# Designing a minibinder against a Xanthocytophaga lipocalin-like protein

A binder at this site has to cover aromatic rings while satisfying the polar groups among them. The target, a lipocalin-like domain-containing protein from Xanthocytophaga, presents a tyrosine-rich helix, a loop of proline, glycine and small polar residues, a tryptophan on a strand, and some acidic side chains.

Target sequence: MRQFRQLFLLAILALTVFACSKDDDPSPSTKADLLASKKWKIQSLTINNPLVLDTVNGQPVAPTDWYNNVLGDCEKDDIISFRNDGNKIYTAEDVGTACPGSTSAIWQVGSWVLSSDETEIYLSNGFIASYYIAYFYGVSISESWKITQLDNSKLEVTFPIGGGRSFTYTFIAVE

Starting binder, 77 residues: QKVTRIYPRFELDEDGNVQLRITVVIGGKPYSVVFGSEPVYKVKVDASDPEDAKLVRKAVIKILKLMGLPVDEDLEN

Predicted structure:
């Protein structure tokens, strides 16, 4: 135990305590710590320039609201979590109807990292809905989410898919 | 008959290792193909319906390519 920590002024003591008092406790990051402090349930998925997905009675179907018009029921209740405890792991889990073929409630495991300015989340292994979109609709999917809102109750991200199109996810914090 | 849903999932196996499970749904029937860590992905579909096997293989190859994973397409089902 160092006597030095107890003898410095509050500013110097606070600096040494923050630097040395917890080996694995990172300096607070409001975005990284906030992401990790909540579970995030998908609330919406929208596109700003909708794709034509179908033709019904000679009329194009090009929904803006993909959450209600494109996602299946097993995809609508997904919850994601971010670990920020020395391991940058994110997981997704089914909380309602399991998707066909599912063998685990925790069905997505990958790594995450914030950009240096904390404006983007880079996700390894991709988030599952992105590959579903790419498979059926012939679009490219970014594995980088741009944060457009993050507070104690909401996470909003956008990701581009080319052709001037972007998707927006909103998530709500749940406990 | 056509693919109506596809669910690529990065799951944990019984040993805690990450595996990639791709489930392809045709006519309400799910077919799964599972991969561990692979230097090159070889798609083998175990399905009794040969038409479904072809559709599943094609769908799995497409998803692997979208993920940027190396696929050996010379293997036939």

All structures here are computed, and every statement about binding is a prediction from a modelled interface, not a measurement. Mutations are always in the binder. Each variant is built on and compared with the template, the best design so far, and its mutations are carried forward only if it becomes the new template.

## Variant 1

Val3Leu and Ile63Tyr enlarge residues that lie against target Tyr135, while Glu11Trp replaces a hydrogen-bond partner of target Thr103. Predicted affinity is much lower, and no reliable pose emerges. Added bulk at three contact points may be more than the interface can accommodate.

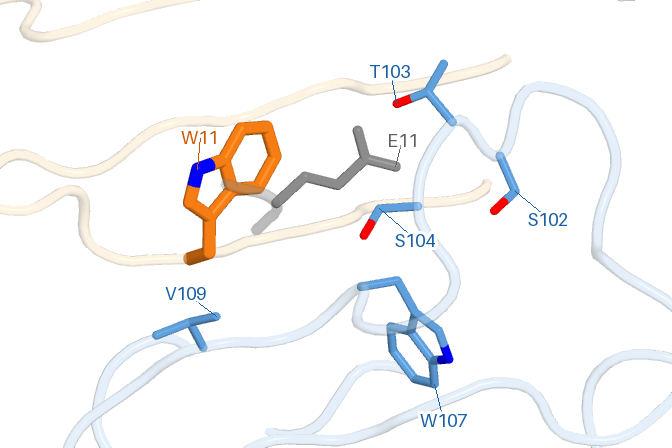
Glu11Trp near target Thr103 and Trp107, laid onto the template's pose, with the old side chain gray, the new one orange and target residues blue. In every panel, a dashed line is a polar contact in that particular model; only those that persist from model to model count as bonds in the text.

## Variant 2

The mutations are Arg5Lys, Glu11Ser and Lys62Tyr. In the template, Arg5 rests on target Tyr132, Glu11 bonds to target Thr103, and Lys62 bonds to the backbone of target Tyr135. This variant is expected to be a weaker binder, and its placement is uncertain. Serine may be too short, and tyrosine the wrong shape, to preserve those hydrogen bonds.

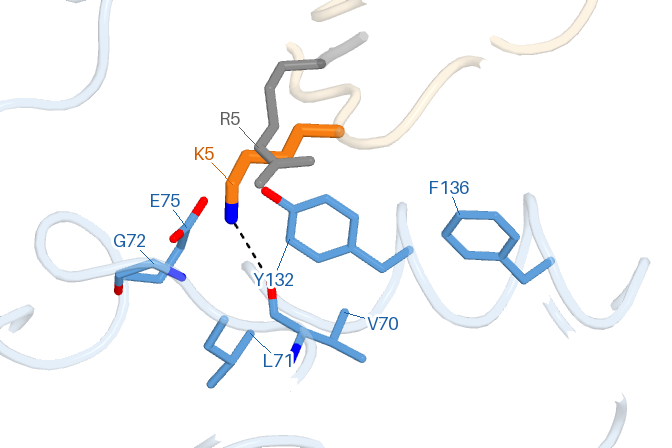
Arg5Lys with target Glu75, Tyr132 and Phe136.

## Variant 3

Ile6Trp and Ala59Asp alter two contacts with target Tyr135. Phe10Thr falls where the binder's first strand pairs with the backbone of target Trp107 and Val109. The modelled interface deteriorates, leaving no dependable pose. A bulky indole and a carboxylate could each be awkward against the tyrosine.

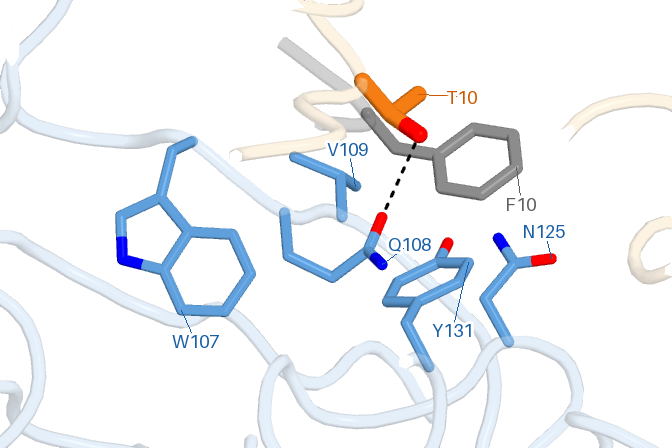
Phe10Thr with target Trp107, Val109 and Asn125.

## Variant 4

Arg5Ser, Pro8Glu and Phe10His change first-strand residues that touch target Tyr132, Ile128 and Asn125, respectively. Predicted affinity is higher, and this becomes the template.

Ser5 only grazes the target, and His10 keeps the backbone pairing. Binder Glu8, Ile6 and Leu20 all gain contact with target Tyr131, although some packing on target Phe136 is lost. Removing proline restores a backbone NH and may let the strand settle around Tyr131, but the three effects cannot be separated.

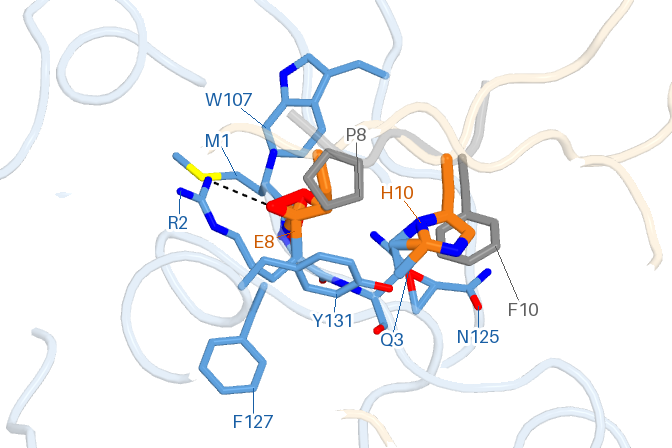
Phe10His and Pro8Glu with target Trp107, Asn125 and Tyr131.

## Variant 5

Leu20Met and Ile22Leu modify second-strand residues touching target Tyr131, and Leu75Glu changes a loop residue with no lasting target contact. The modelled interface improves, so all three are carried forward.

Leu22 stays on Tyr131, while the binder's Met20 and Glu75 make no consistent contact. The pose shifts: binder Val3 gains a backbone hydrogen bond to target Tyr132, Arg9 forms a salt bridge with target Asp78, and His10 loses its pairing with target Val109. The benefit may come from this repositioning, since the new side chains themselves explain little.

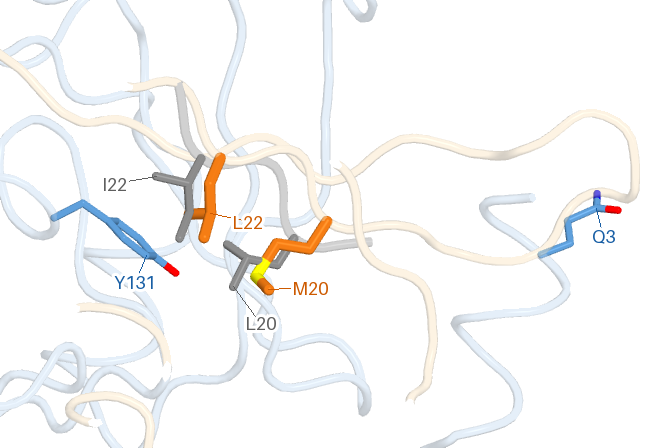
Ile22Leu and Leu20Met with target Gln3 and Tyr131.

## Variant 6

Thr4Lys, Ile6Tyr and Glu11Phe come together. Thr4 brushes target Tyr132, Ile6 sits against target Tyr131, Tyr132 and Tyr135, and Glu11 bonds to target Thr103. A much weaker binder is expected, with no convincing pose. A ring at position 6 may crowd the three tyrosines, and a phenylalanine side chain cannot supply the hydrogen bond.

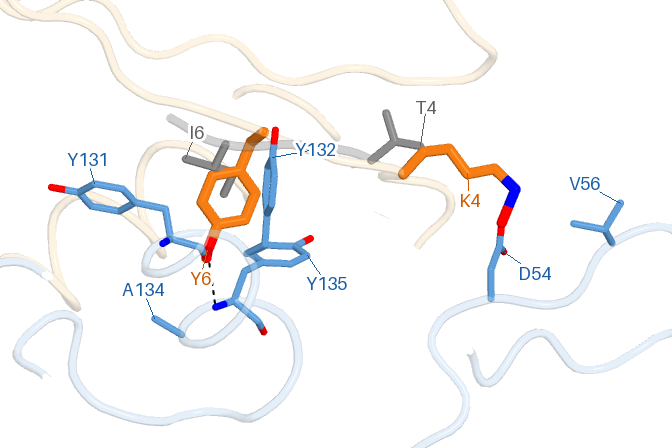
Ile6Tyr and Thr4Lys with target Tyr131, Tyr132 and Tyr135.

## Variant 7

Glu8Arg reverses the charge of a residue now bonded to target Asn125. Ala59Glu lengthens one touching target Tyr135, and Leu66Val shortens one on target Ala134, Gly138 and Val139. Predicted affinity is far lower.

Val66 keeps its neighbours and adds target Ser140, but Arg8 loses the Asn125 bond and Glu59 hardly reaches Tyr135. The pose moves, breaking binder Lys2's salt bridge with target Asp54 and Val3's bond to target Tyr132. The charged replacements look the likelier cause.

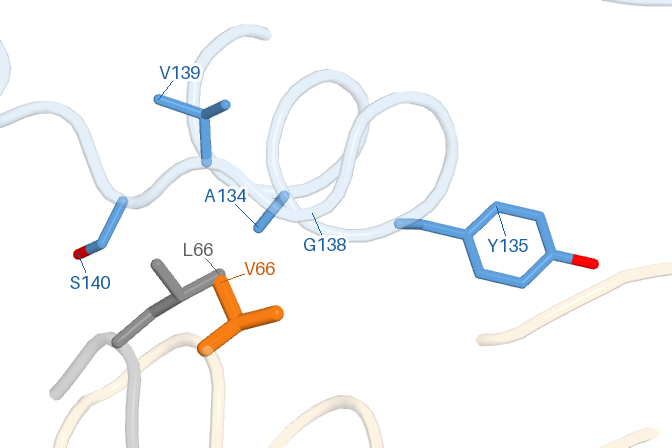
Leu66Val with target Ala134, Gly138, Val139 and Ser140.

## Variant 8

Tyr7Trp replaces a residue that lies on target Cys99 and Pro100 and bonds to the Pro100 backbone. Leu22Met and Ile63Asn alter two contacts with target Tyr131. The modelled interface deteriorates sharply, and the binder cannot be placed reliably. Tryptophan lacks the tyrosine hydroxyl, and asparagine probably covers an aromatic surface poorly.

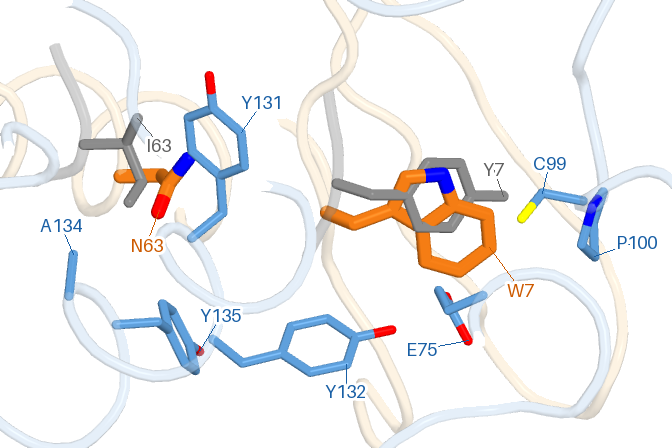
Tyr7Trp and Ile63Asn with target Cys99, Pro100, Tyr131 and Tyr135.

## Variant 9

Pro30Gly removes a third-strand ring that rests on target Pro100, and Leu66Ile reshapes the helix residue on target Ala134, Gly138 and Val139. This variant is expected to be a stronger binder and takes over as the template.

Gly30 keeps only a faint contact with Pro100, while Ile66 holds Ala134 and reaches target Ser140 and Ile141. Binder Ser5 gains a hydrogen bond to target Glu75, though Arg9 loses its salt bridge. Isoleucine may fit the end of the target helix better, or glycine may ease the approach to the loop.

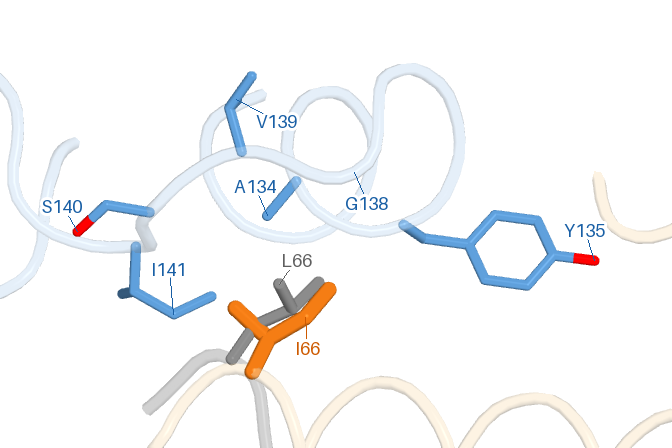
Leu66Ile with target Ala134, Ser140 and Ile141.

## Variant 10

Lys2Met, Leu22Arg and Lys29Asn affect, in turn, the salt bridge to target Asp54, packing on target Tyr131 and a marginal contact with target Pro100. Predicted affinity drops steeply, with no trustworthy pose. Methionine cannot form the ion pair, and arginine may bring a charge into a spot that needs nonpolar packing.

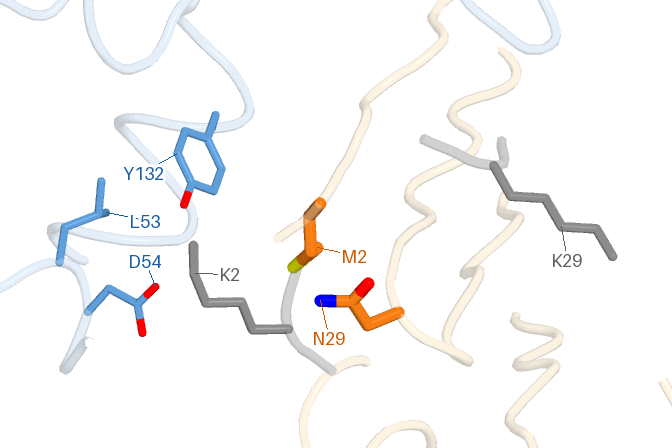
Lys2Met and Lys29Asn, laid onto the template's pose, with target Leu53, Asp54 and Tyr132.

## Variant 11

His10Phe, Arg21Leu and Gly30Gln change residues that only skim the target: His10 at Asn125, Arg21 at Gly101 and Thr103, and Gly30 at Pro100. The variant is expected to be a far weaker binder.

All three pack more closely, Phe10 on target Gln108, Asn125 and Tyr131, Leu21 on Gly101, and Gln30 on Pro100. However, the pose shifts, and the binder loses the hydrogen bonds from Val3 to target Tyr132 and from Ser5 to target Glu75. Extra local packing may come at the expense of the overall fit.

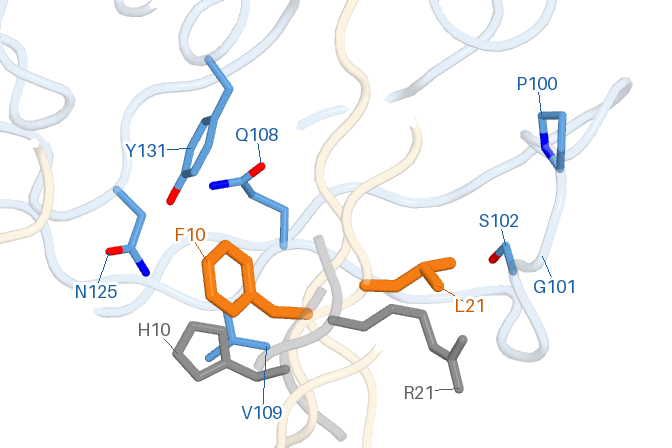
His10Phe and Arg21Leu with target Gly101, Gln108, Asn125 and Tyr131.

## Variant 12

Arg21Ile and Leu22Phe are adjacent on the second strand, where Arg21 grazes target Gly101 and Thr103 and Leu22 meets target Tyr131. The modelled interface deteriorates greatly.

Phe22 still touches Tyr131, but Ile21 has no lasting contact. Binder Lys2 loses packing on target Asp54 and Ile66 on target Ile141, while two hydrogen bonds to the target loop's backbone appear. These modest changes do not explain so large a decline.

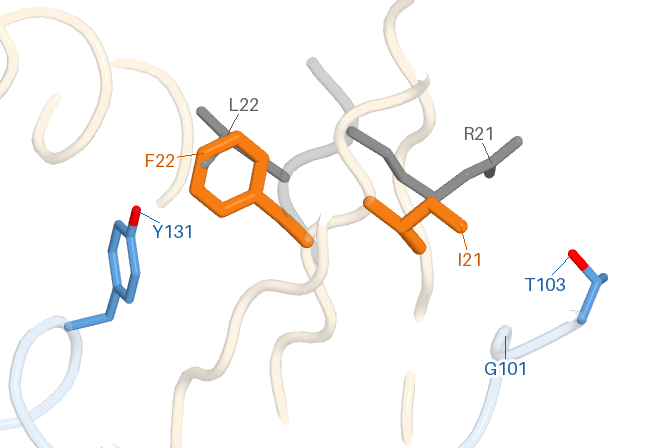
Leu22Phe and Arg21Ile with target Gly101, Thr103 and Tyr131.

## Variant 13

Glu8Gln neutralizes the partner of target Asn125. Ile63Leu rearranges a side chain on target Tyr131 and Tyr135, and Ile66Arg replaces one on target Ala134, Ser140 and Ile141. Predicted affinity is much lower, and the pose is unresolved. A long, charged side chain on that largely nonpolar patch is a plausible cause, though the subtler mutations may contribute.

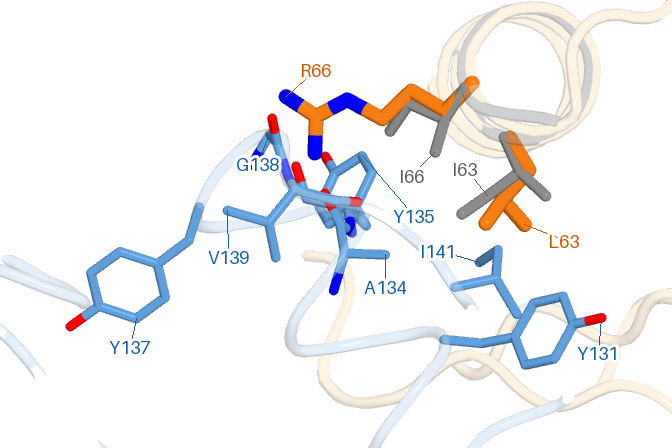
Ile66Arg and Ile63Leu, laid onto the template's pose, with target Tyr131, Ala134, Tyr135 and Ile141.

## Variant 14

Thr4Gly trims a residue in light contact with target Val70 and Tyr132. Lys62Leu replaces one that both lies along target Tyr135 and bonds to its backbone. The result is expected to be a much weaker binder, without a reliable pose. Leucine has no amine for that bond, and glycine may loosen the first strand.

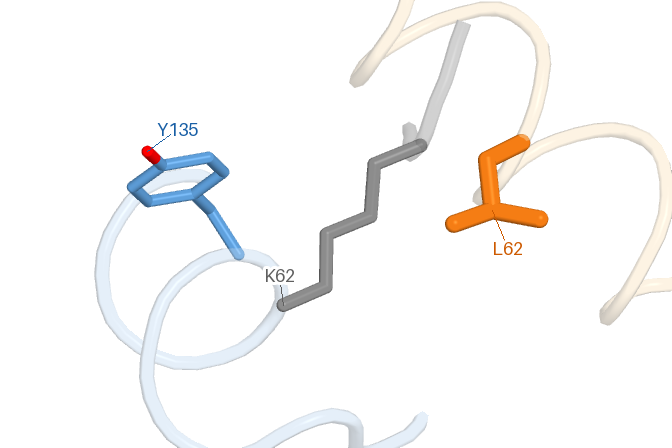
Lys62Leu, laid onto the template's pose, with target Tyr135.

## Variant 15

Thr4Val, Tyr7Val and Arg9Tyr all lie on the first strand. Thr4 brushes target Val70 and Tyr132, Tyr7 engages target Cys99 and Pro100, and Arg9 rests on target Trp107. The modelled interface deteriorates severely, and no pose is credible. Valine at position 7 lacks both reach and a hydroxyl, and Tyr9 gives up a possible cation–π interaction with the tryptophan.

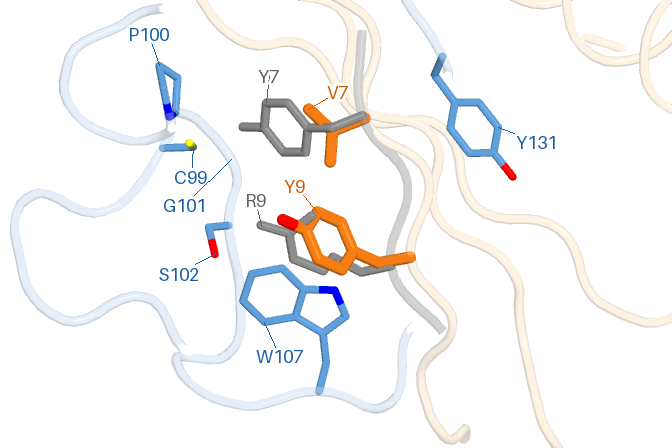
Arg9Tyr and Tyr7Val, laid onto the template's pose, with target Cys99, Pro100 and Trp107.

## Variant 16

Val3Ala, Tyr7Asp and Glu8Asn shorten three side chains. Val3 covers target Tyr132 and Tyr135, Tyr7 bonds to target Pro100, and Glu8 bonds to target Asn125 beside Tyr131. Predicted affinity falls a long way, and the placement is unreliable. The smaller residues probably leave gaps and fall short of the hydrogen-bond partners.

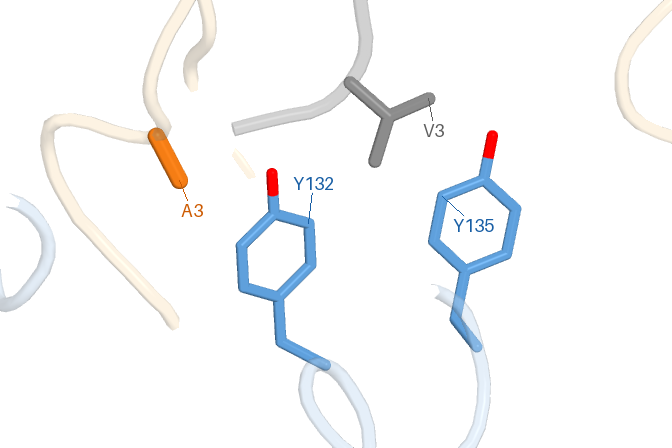
Val3Ala, laid onto the template's pose, with target Tyr132 and Tyr135.

## Variant 17

The mutations are Glu11Leu, Gly28Ala and Ile63Val. Glu11 bonds to target Thr103, Gly28 sits in a loop just touching target Pro100, and Ile63 packs against target Tyr131 and Tyr135. A far weaker binder is expected, and the model settles on no clear pose. Leucine forfeits the hydrogen bond, and valine may underfill the space by the tyrosines.

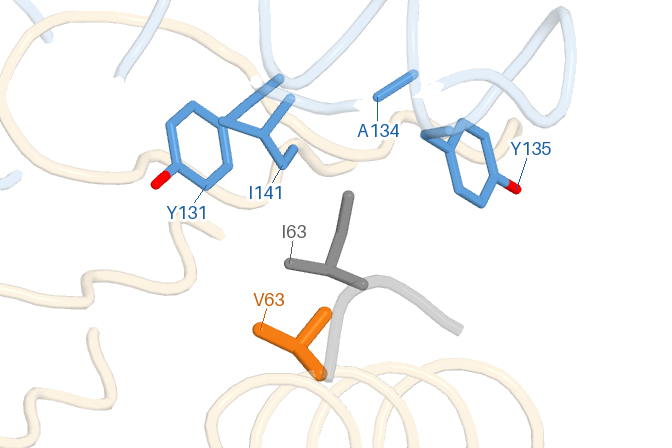
Ile63Val, laid onto the template's pose, with target Tyr131, Ala134 and Tyr135.

## Variant 18

Lys2Leu replaces the salt-bridge partner of target Asp54, while Lys29Gly and Gly30Arg change two residues at the fringe of target Pro100. The modelled interface deteriorates heavily, with no dependable pose. As in variant 10, losing the ion pair is a possible reason, but both variants also remove Lys29.

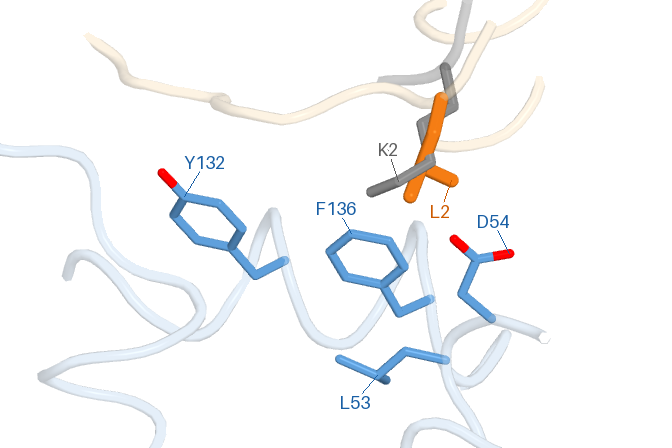
Lys2Leu with target Leu53, Asp54 and Tyr132.

## What the predictions favor

Variant 9 is the best design overall. It carries Arg5Ser, Pro8Glu, Phe10His, Leu20Met, Ile22Leu, Pro30Gly, Leu66Ile and Leu75Glu. Its interface is modelled with confidence, and its predicted affinity is much higher than that of the starting binder.

Final sequence: QKVTSIYERHELDEDGNVQMRLTVVIGGKGYSVVFGSEPVYKVKVDASDPEDAKLVRKAVIKILKIMGLPVDEDEEN

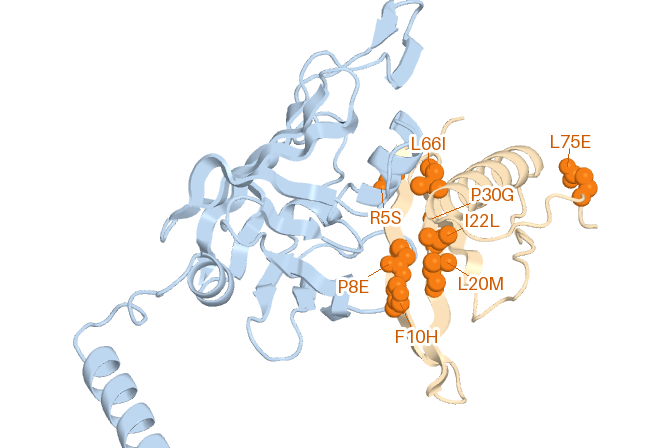
The final complex, with the target pale blue, the binder pale orange and side chains that differ from the start as orange spheres.

Because every variant combines mutations, the preferences at single positions are inferences. The predictions favor small to medium aliphatic side chains against the target's Tyr131–Tyr135 helix, supplied by binder Val3, Ile6, Leu22, Ala59, Ile63 and Ile66. Binder Lys62 completes this patch by lying along target Tyr135 and bonding to its backbone.

Around that core, the favored binder has polar side chains of matching reach: Lys2 for target Asp54, Ser5 for target Glu75, Glu8 for target Asn125 and Glu11 for target Thr103. Binder Tyr7 offers a ring and a hydroxyl to the target's Cys99–Pro100 segment, and Arg9 covers target Trp107.

The models argue against aromatic rings at binder positions 6, 22 and 63, acids at 59, and arginine at 22 or 66. Even conservative changes at 3 and 63 appear only in variants with lower predicted affinity. They also discourage trading the polar contacts at 2, 7, 11 and 62 for hydrophobic ones, or adding packing at the edges when it displaces the binder from the tyrosine-rich helix.